# Fitting a minibinder to an alpha/beta hydrolase fold

The site on this alpha/beta hydrolase fold protein posed a mixed chemical problem. A strand offered backbone hydrogen bonds, the flanking helices presented small nonpolar side chains, and charged groups lay scattered around them.

Target sequence: MTERGVVLWIHGGGWRARAEEDGAALTAHGLRVVPARYRLAPEARWPAQLDDVRAEARRARAESGGLPLLVAGDSAGGMLALQLGLRGVDRPDDVAAVLAYWSPVDPLEPDWKQLRRGDDPWADLLGHPPATDDPPTLDTTVTSHIGNRVPVLLVHGADDRAVPASQSVGLTAALLAAGHPVHSWLTHGGHALPLDRPDLRAATAAFLDHVLPPA

Starting binder: MFFFLLGDDDVTEENIKKIRDLALSQLNRTFKGYDIKLKEELKEIKVDGETIKYVDFTVEVKPKK

Predicted starting complex, target first:
Amino acid sequence: MTERGVVLWIHGGGWRARAEEDGAALTAHGLRVVPARYRLAPEARWPAQLDDVRAEARRARAESGGLPLLVAGDSAGGMLALQLGLRGVDRPDDVAAVLAYWSPVDPLEPDWKQLRRGDDPWADLLGHPPATDDPPTLDTTVTSHIGNRVPVLLVHGADDRAVPASQSVGLTAALLAAGHPVHSWLTHGGHALPLDRPDLRAATAAFLDHVLPPA
Amino acid sequence: MFFFLLGDDDVTEENIKKIRDLALSQLNRTFKGYDIKLKEELKEIKVDGETIKYVDFTVEVKPKK
């Protein structure tokens, strides 16, 4: 069977830790999965993480044999996938699609601020607390970069206590207002759901069938 | 195109209400000055021979009078 594309998998961990989740479940959808590495906060600050995943994407594309390049990630890694897909790697729309699972997107959103009052990984990412009228905060805010039409999948558990589901729903609303292609799947459960759970597998498959040629 | 999907195993009134309330909260923040209406439709999708039931939420946006 011919591969449908190459997906750069960007791991979670609050931008502060390595994670073992490597997106291998995505191979069931006909994707070749390439794990990305990036420098960790707080030792490296934004945009080091974005710079690193962009470099990983260039390498994955060079080795892709002309297959479409997708970017995907869970939790903190999904934020980086969104940033990369909405900005582009070398050109504004040169990513075929973004798959973001339970991803933080807006550090000033009220539910995020309330939930993360005692431990906000965005502060480690920036090197200071997120703030209104702060250009680095704005640069990390995913909605600041809406402007292309790269299709986006958002998946979130409604009971997520690490990244509130309002993050994905809020981004969905912003993408809809911009006329941006988006599939948004809200489901039961908390943080870090199994990617091969039947409903998540179905949501991913439906999105990929919509945005990629048949396998 | 506007849709929100809910996983098959928990297509329950409680979960539908939870998702609806969350969606309306965020949509009202984005579309200030508009009335937001969610239409709900139970649908099915087939993956690898499995049938998954979900609720498709269609968003209707109308300026307030």
């Amino acid at each position: 069977m011919t591969e449908r594309g190459v997906v750069l998998w960007i791991h979670g961990g609050g931008w502060r830790a390595r994670a073992e989740e490597d997106g291998a479940a995505l191979t069931a959808h006909g994707l070749r999965v390439v794990p990305a590495r990036y420098r960790l906060a707080p030792e490296a600050r934004w945009p080091a993480q974005l710079d690193d995943v962009r470099a990983e994407a260039r390498r994955a594309r060079a080795e892709s044999g002309g297959l479409p390049l997708l970017v995907a990630g869970d939790s903190a890694g999904g934020m980086l996938a969104l940033q990369l897909g909405l900005r582009g790697v070398d050109r504004p729309d040169d990513v075929a699609a973004v798959l973001a699972y339970w991803s933080p997107v807006d550090p000033l959103e009220p539910d995020w601020k309330q939930l993360r009052r005692g431990d906000d990984p965005w502060a480690d990412l920036l090197g200071h607390p997120p703030a209104t009228d702060d250009p680095p905060t704005l640069d990390t805010t995913v909605t600041s970069h809406i402007g292309n039409r790269v299709p986006v999948l958002l998946v979130h558990g409604a009971d997520d206590r690490a990244v509130p589901a309002s993050q994905s729903v809020g981004l969905t609303a912003a993408l809809l207002a911009a006329g941006h292609p988006v599939h948004s799947w809200l489901t039961h459960g908390g943080h870090a759901l199994p990617l091969d759970r039947p409903d998540l597998r179905a949501a991913t498959a439906a999105f990929l069938d919509h945005v990629l040629p048949p396998a | 195109m506007f849709f929100f999907l809910l996983g098959d195993d928990d297509v329950t009134e409680e979960n539908i209400k939870k998702i609806r309330d969350l969606a309306l909260s965020q949509l009202n923040r984005t579309f200030k000055g508009y009335d937001i209406k969610l239409k709900e439709e139970l649908k099915e999708i087939k993956v690898d021979g499995e049938t998954i039931k979900y609720v498709d939420f269609t968003v209707e946006v109308k300026p307030k009078k």

All structures and outcomes here were computed from models of the interface, not measured. Each candidate was built on the best design so far, called the working design, and compared with it. Replacements were always in the 65-residue binder, and residues numbered above 65 belong to the target.

## The binder's sheet and helix

The first candidate combined D to L at position 8 with I to M at position 45. D8 had grazed D199, and I45 had grazed A202 and A206. Predicted affinity held about level, and neither replacement was kept. L8 brushed H188 and M45 rested on W185, but L5 lost its backbone hydrogen bond to S184, perhaps cancelling any gain.

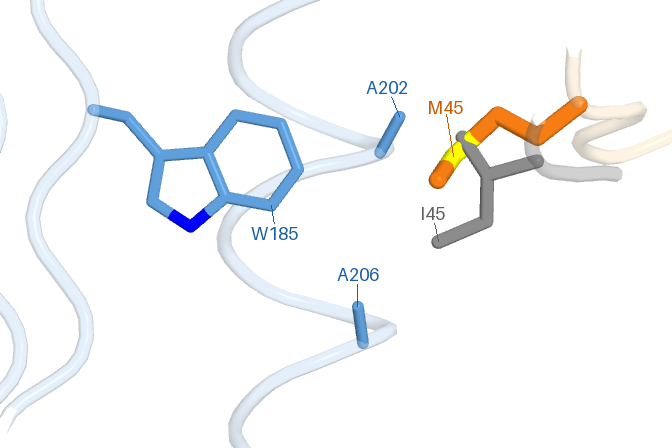
I to M at position 45 near W185, A202 and A206, with the old side chain gray, the new one orange and target residues blue. Only one of the repeated predictions is pictured each time, with dashes for its possible hydrogen bonds; the discussion ignores those that don't recur across predictions.

Next came F to N at position 3, D to L at 10, Q to L at 26 and E to I at 50. F3 had skimmed the target strand, D10 had no stable partner, Q26 had covered S166, V169 and G170, and E50 had touched P198. The predicted effect was negative. L10 reached H188, but L26 missed G170, I50 left P198 and L22 slipped off A165 and S166, losses that probably outweighed the new packing.

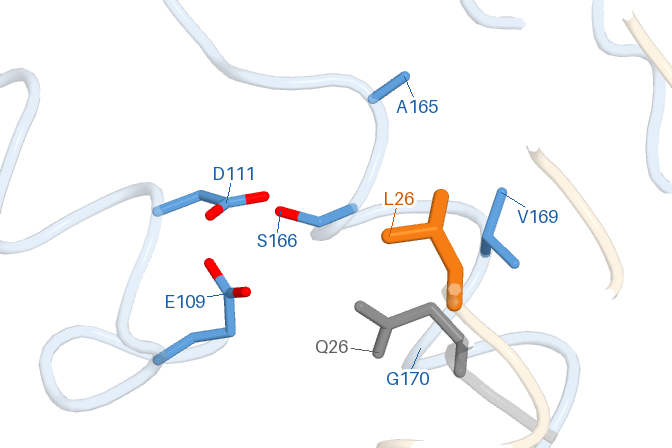
Q to L at position 26, beside S166, V169 and G170.

L to F at position 5 was paired with I to M at 52. L5 had lain against W185, bonding through its backbone to S184 and L186, while I52 had met P198 and D199. Predicted affinity barely moved, and the starting design stayed. Only the S184 bond disappeared, suggesting that both positions tolerated other nonpolar shapes.

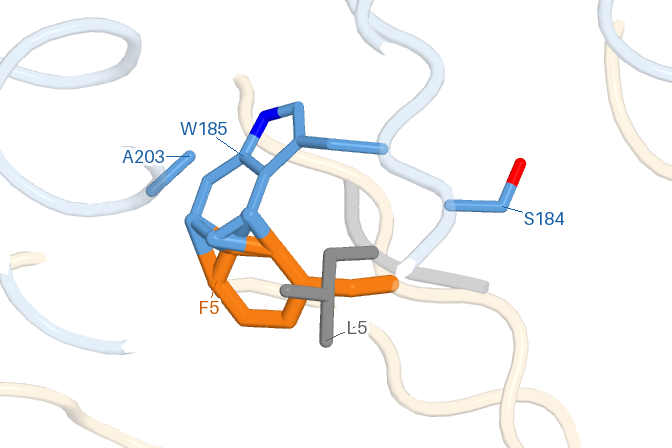
L to F at position 5, beside S184 and W185.

Another candidate carried M to Y at position 1, K to N at 18, T to M at 30 and V to W at 47. M1 had brushed L176 and V182, K18 had formed a salt bridge with D159, and T30 and V47 had touched A173 and A202, respectively. Predicted affinity decreased. The larger residues all found additional packing, W47 against target H29, R201 and A205, but neutral N18 lost the salt bridge, a plausible cost.

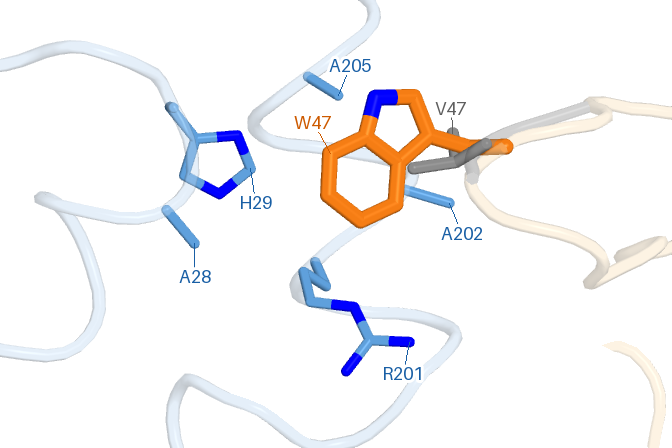
V to W at position 47, among target H29, R201, A202 and A205.

G to W at position 7, L to F at 22, Q to H at 26 and Y to V at 54 followed. G7 had lightly touched the target strand and D199, L22 and Q26 had shared S166 and V169, and Y54 had leaned on W185. The effect on predicted binding was negative. The binder could not be placed reliably, so no contacts explained the result.

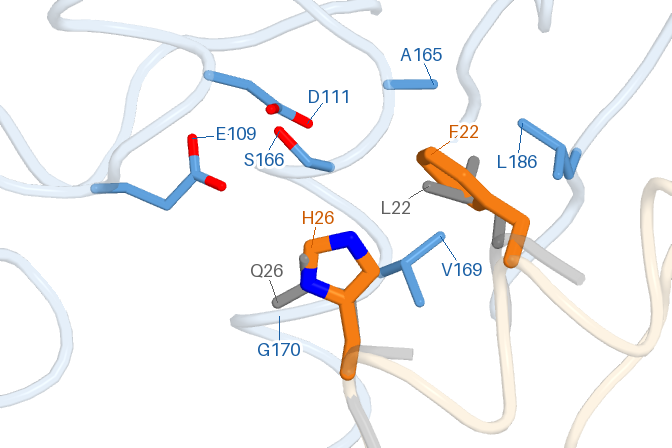
L to F at position 22 and Q to H at 26, near A165, S166, V169 and G170.

D to R at position 8 and L to K at 27 altered residues that had grazed D199 and packed against A173, respectively. Modelled affinity decreased. Neither new residue held a contact, and L22 left A165 and S166. Lysine's charge probably suited the alanine surface poorly.

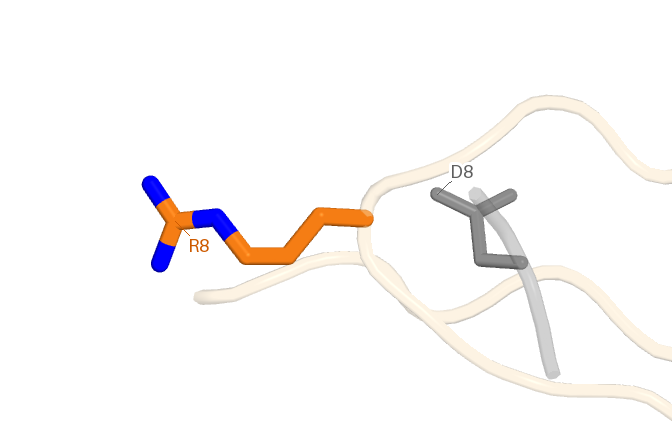
D to R at position 8, with the old binder laid onto the new pose and no target residue near enough to draw.

## The first strand and its neighbours

F to Y at position 3 came with L to P at 5. F3 had only skimmed the target strand, whereas L5 had bonded to S184 and L186. The predicted effect was roughly neutral, and the pair was dropped. Y3 took over those backbone bonds, M1 also bonded to S184, and P5 met W185, T187 and D199. The strand apparently shifted register, accommodating proline, which has no backbone NH to donate.

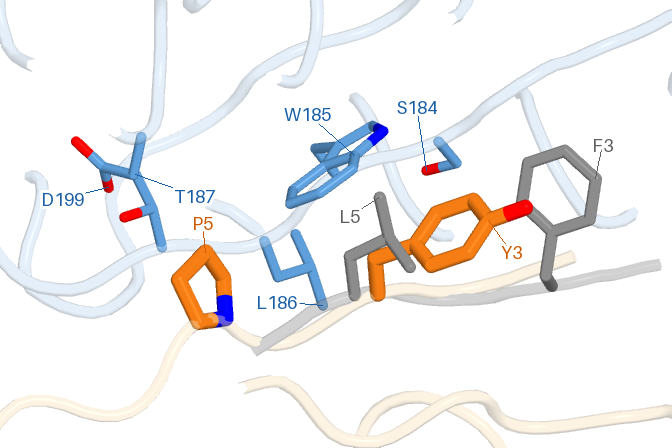
F to Y at position 3 and L to P at 5 along S184 to T187, with the old binder laid onto the new pose.

The next replacements were F to Y at position 4 and V to F at 47. F4 had nestled against V169, T172 and S184, and V47 against A202. Predicted affinity increased, and both entered the working design. F47 spread across R201, A202 and A205, while Y4 only brushed the target strand. The broader nonpolar coverage may have outweighed losing the L5 bond to S184 and the R29 salt bridge to E109, though neither replacement was tested alone.

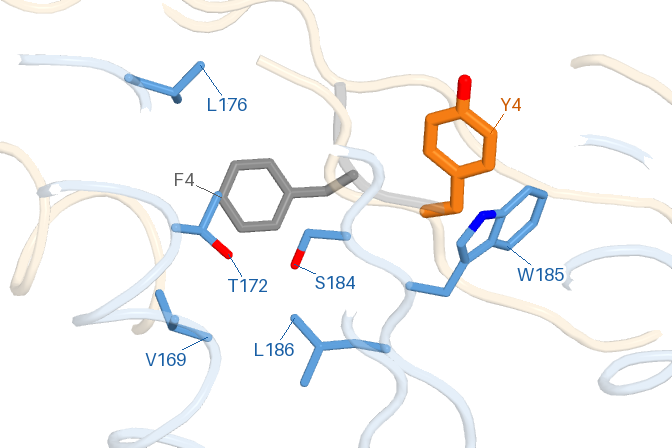
F to Y at position 4, near V169, T172, S184 and L186.

F to Q at position 2 and L to R at 6 changed residues lying lightly on the target strand. Their predicted effect was negative. Q2 had no lasting contact, and R6 lay against D199 without a salt bridge. Giving up nonpolar side chains may have cost more than their sparse contacts suggested.

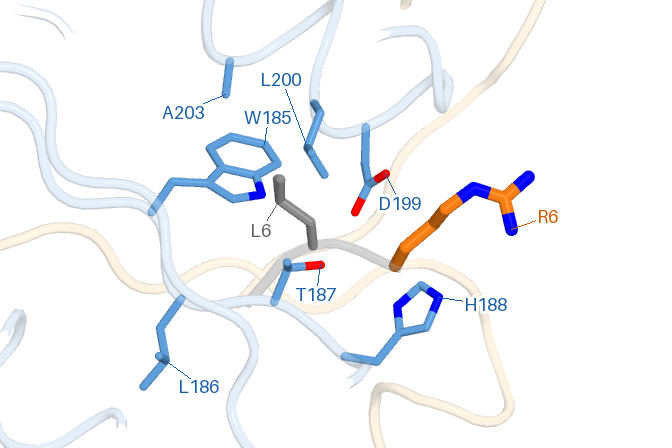
L to R at position 6, near W185, H188 and D199.

## The helix face and the second strand

Y to L at position 4 accompanied Q to T at 26. Y4 had brushed the target strand, and Q26 had covered V169 and G170. Computed affinity decreased. L4 met L186, T26 met S166 and V169, and polar bonds formed elsewhere, but L22 lost its packing on A165, S166 and V169, possibly the decisive change.

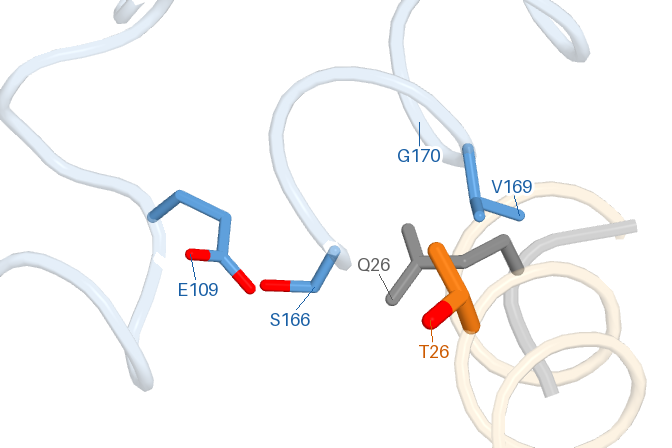
Q to T at position 26, beside S166, V169 and G170.

Q to E at position 26 revisited that helix contact, together with I to K at 45, where isoleucine now rested on W185. The predicted effect was negative. E26 kept its packing but approached E109, and K45 let go of W185. Charge repulsion and lost nonpolar contact could both have contributed.

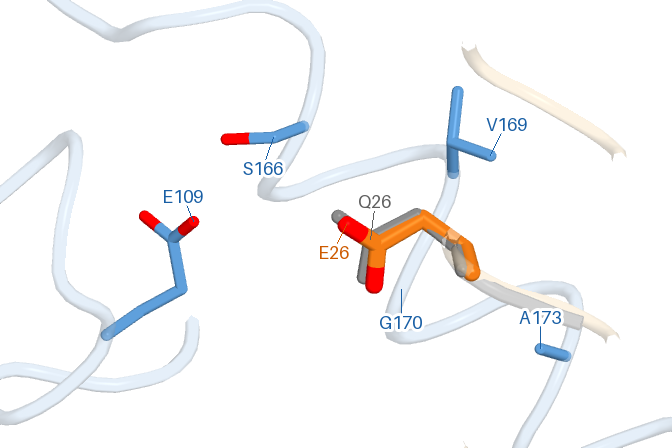
Q to E at position 26, near E109, V169 and G170.

L to F at position 5 returned, now with L to S at 27. L5 had been grazing L186, T187 and H188, while L27 covered A173. Expected affinity decreased. F5 touched T187, but S27 lost A173. Like lysine earlier, serine probably could not supply leucine's nonpolar packing.

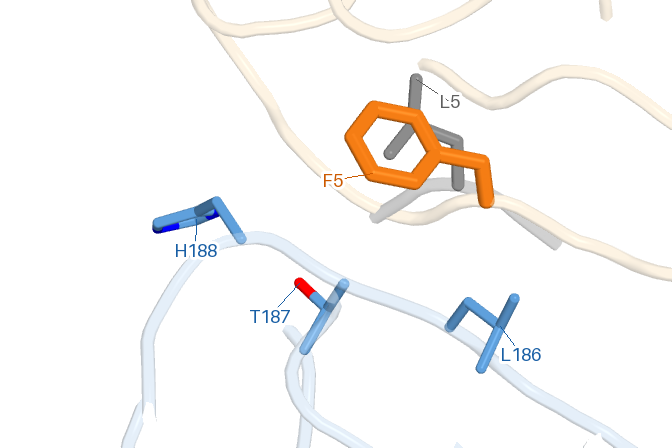
L to F at position 5, beside L186, T187 and H188.

I to E at position 45 and F to Y at 47 changed the residues covering W185 and the patch of R201, A202 and A205. The pair had a negative predicted effect. E45 lost W185, and Y47 lost R201. Since either charge at position 45 gave up the tryptophan contact, that spot likely preferred a nonpolar group.

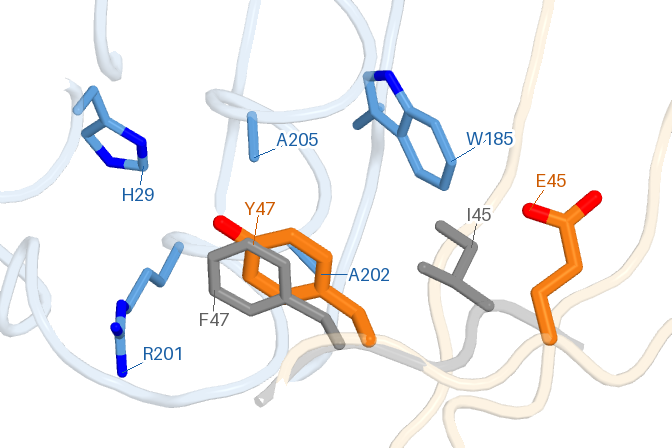
I to E at position 45 and F to Y at 47, near W185, R201, A202 and A205.

## The amino terminus and the rim

M to G at position 1 was combined with F to Y at 3. M1 had made glancing contact with L176, and F3 with S184 and L186. The predicted effect was positive, and both were kept. G1 formed backbone hydrogen bonds with V182 and S184, Y3 did so with S184 and L186 while resting on W185, and Q26 bonded to E109. Fuller strand pairing was the likely benefit, although Y3 had brought no net gain alongside P5.

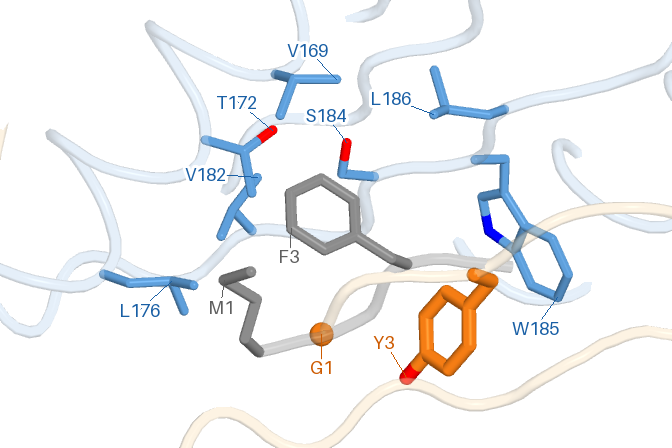
M to G at position 1 and F to Y at 3, along V182, S184, W185 and L186.

A further candidate brought L to S at position 5, K to R at 18, E to H at 50 and V to Y at 61. L5 had touched W185, T187 and D199 and bonded to L186, K18 had paired with D159, E50 had met P198, and V61 had no regular partner. Predicted affinity increased, and all four were adopted. The new residues largely preserved those roles, though S5 left D199, and I52 gained P198. These small differences did not clearly explain the improvement.

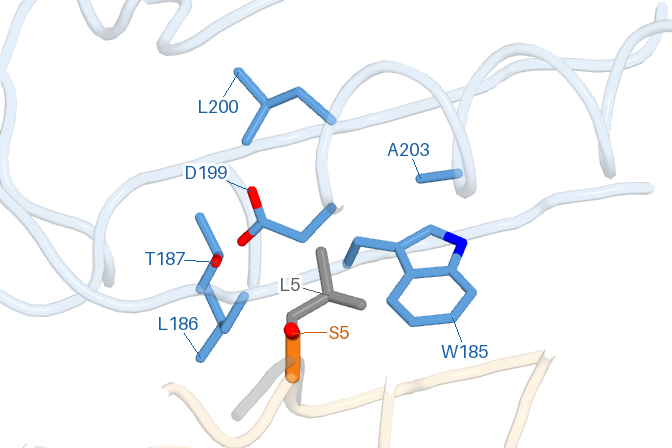
L to S at position 5, near W185, L186, T187 and D199.

## The whole interface

That candidate was the best overall, with a large predicted improvement over the start.

Final binder: GFYYSLGDDDVTEENIKRIRDLALSQLNRTFKGYDIKLKEELKEIKFDGHTIKYVDFTVEYKPKK

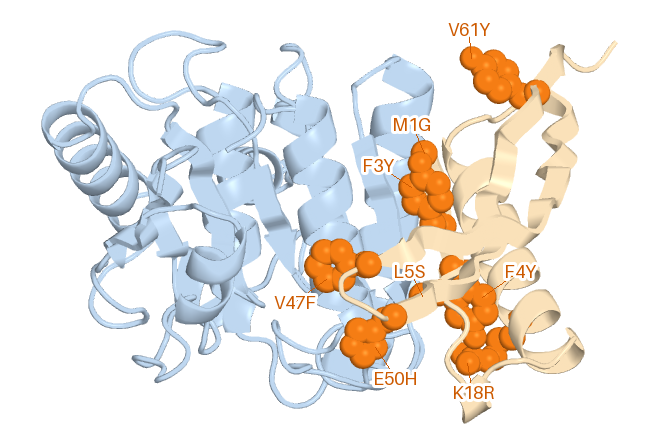
The final complex, with the target pale blue, the binder pale orange and side chains that differ from the start as orange spheres.

The predictions favored a first strand whose backbone paired with V182, S184 and L186 through binder positions 1, 3 and 5, with aromatic side chains at 2 to 4 packing alongside. Position 5 accepted varied side chains. Across the sheet, they favored nonpolar I45 and aromatic Y54 on W185, phenylalanine at 47 over R201, A202 and A205, and acidic D48 beside R201.

On the binder helix, the preferred pattern was a positive charge at 18 for D159, leucines at 22 and 27 for the surface around V169 and A173, and neutral glutamine at 26 beside E109. Because replacements always came in groups, individual preferences remained inferences. Within that limit, the predictions argued against charge at 45, polar residues at 27, an acid facing E109, and new packing bought at the expense of established helix contacts.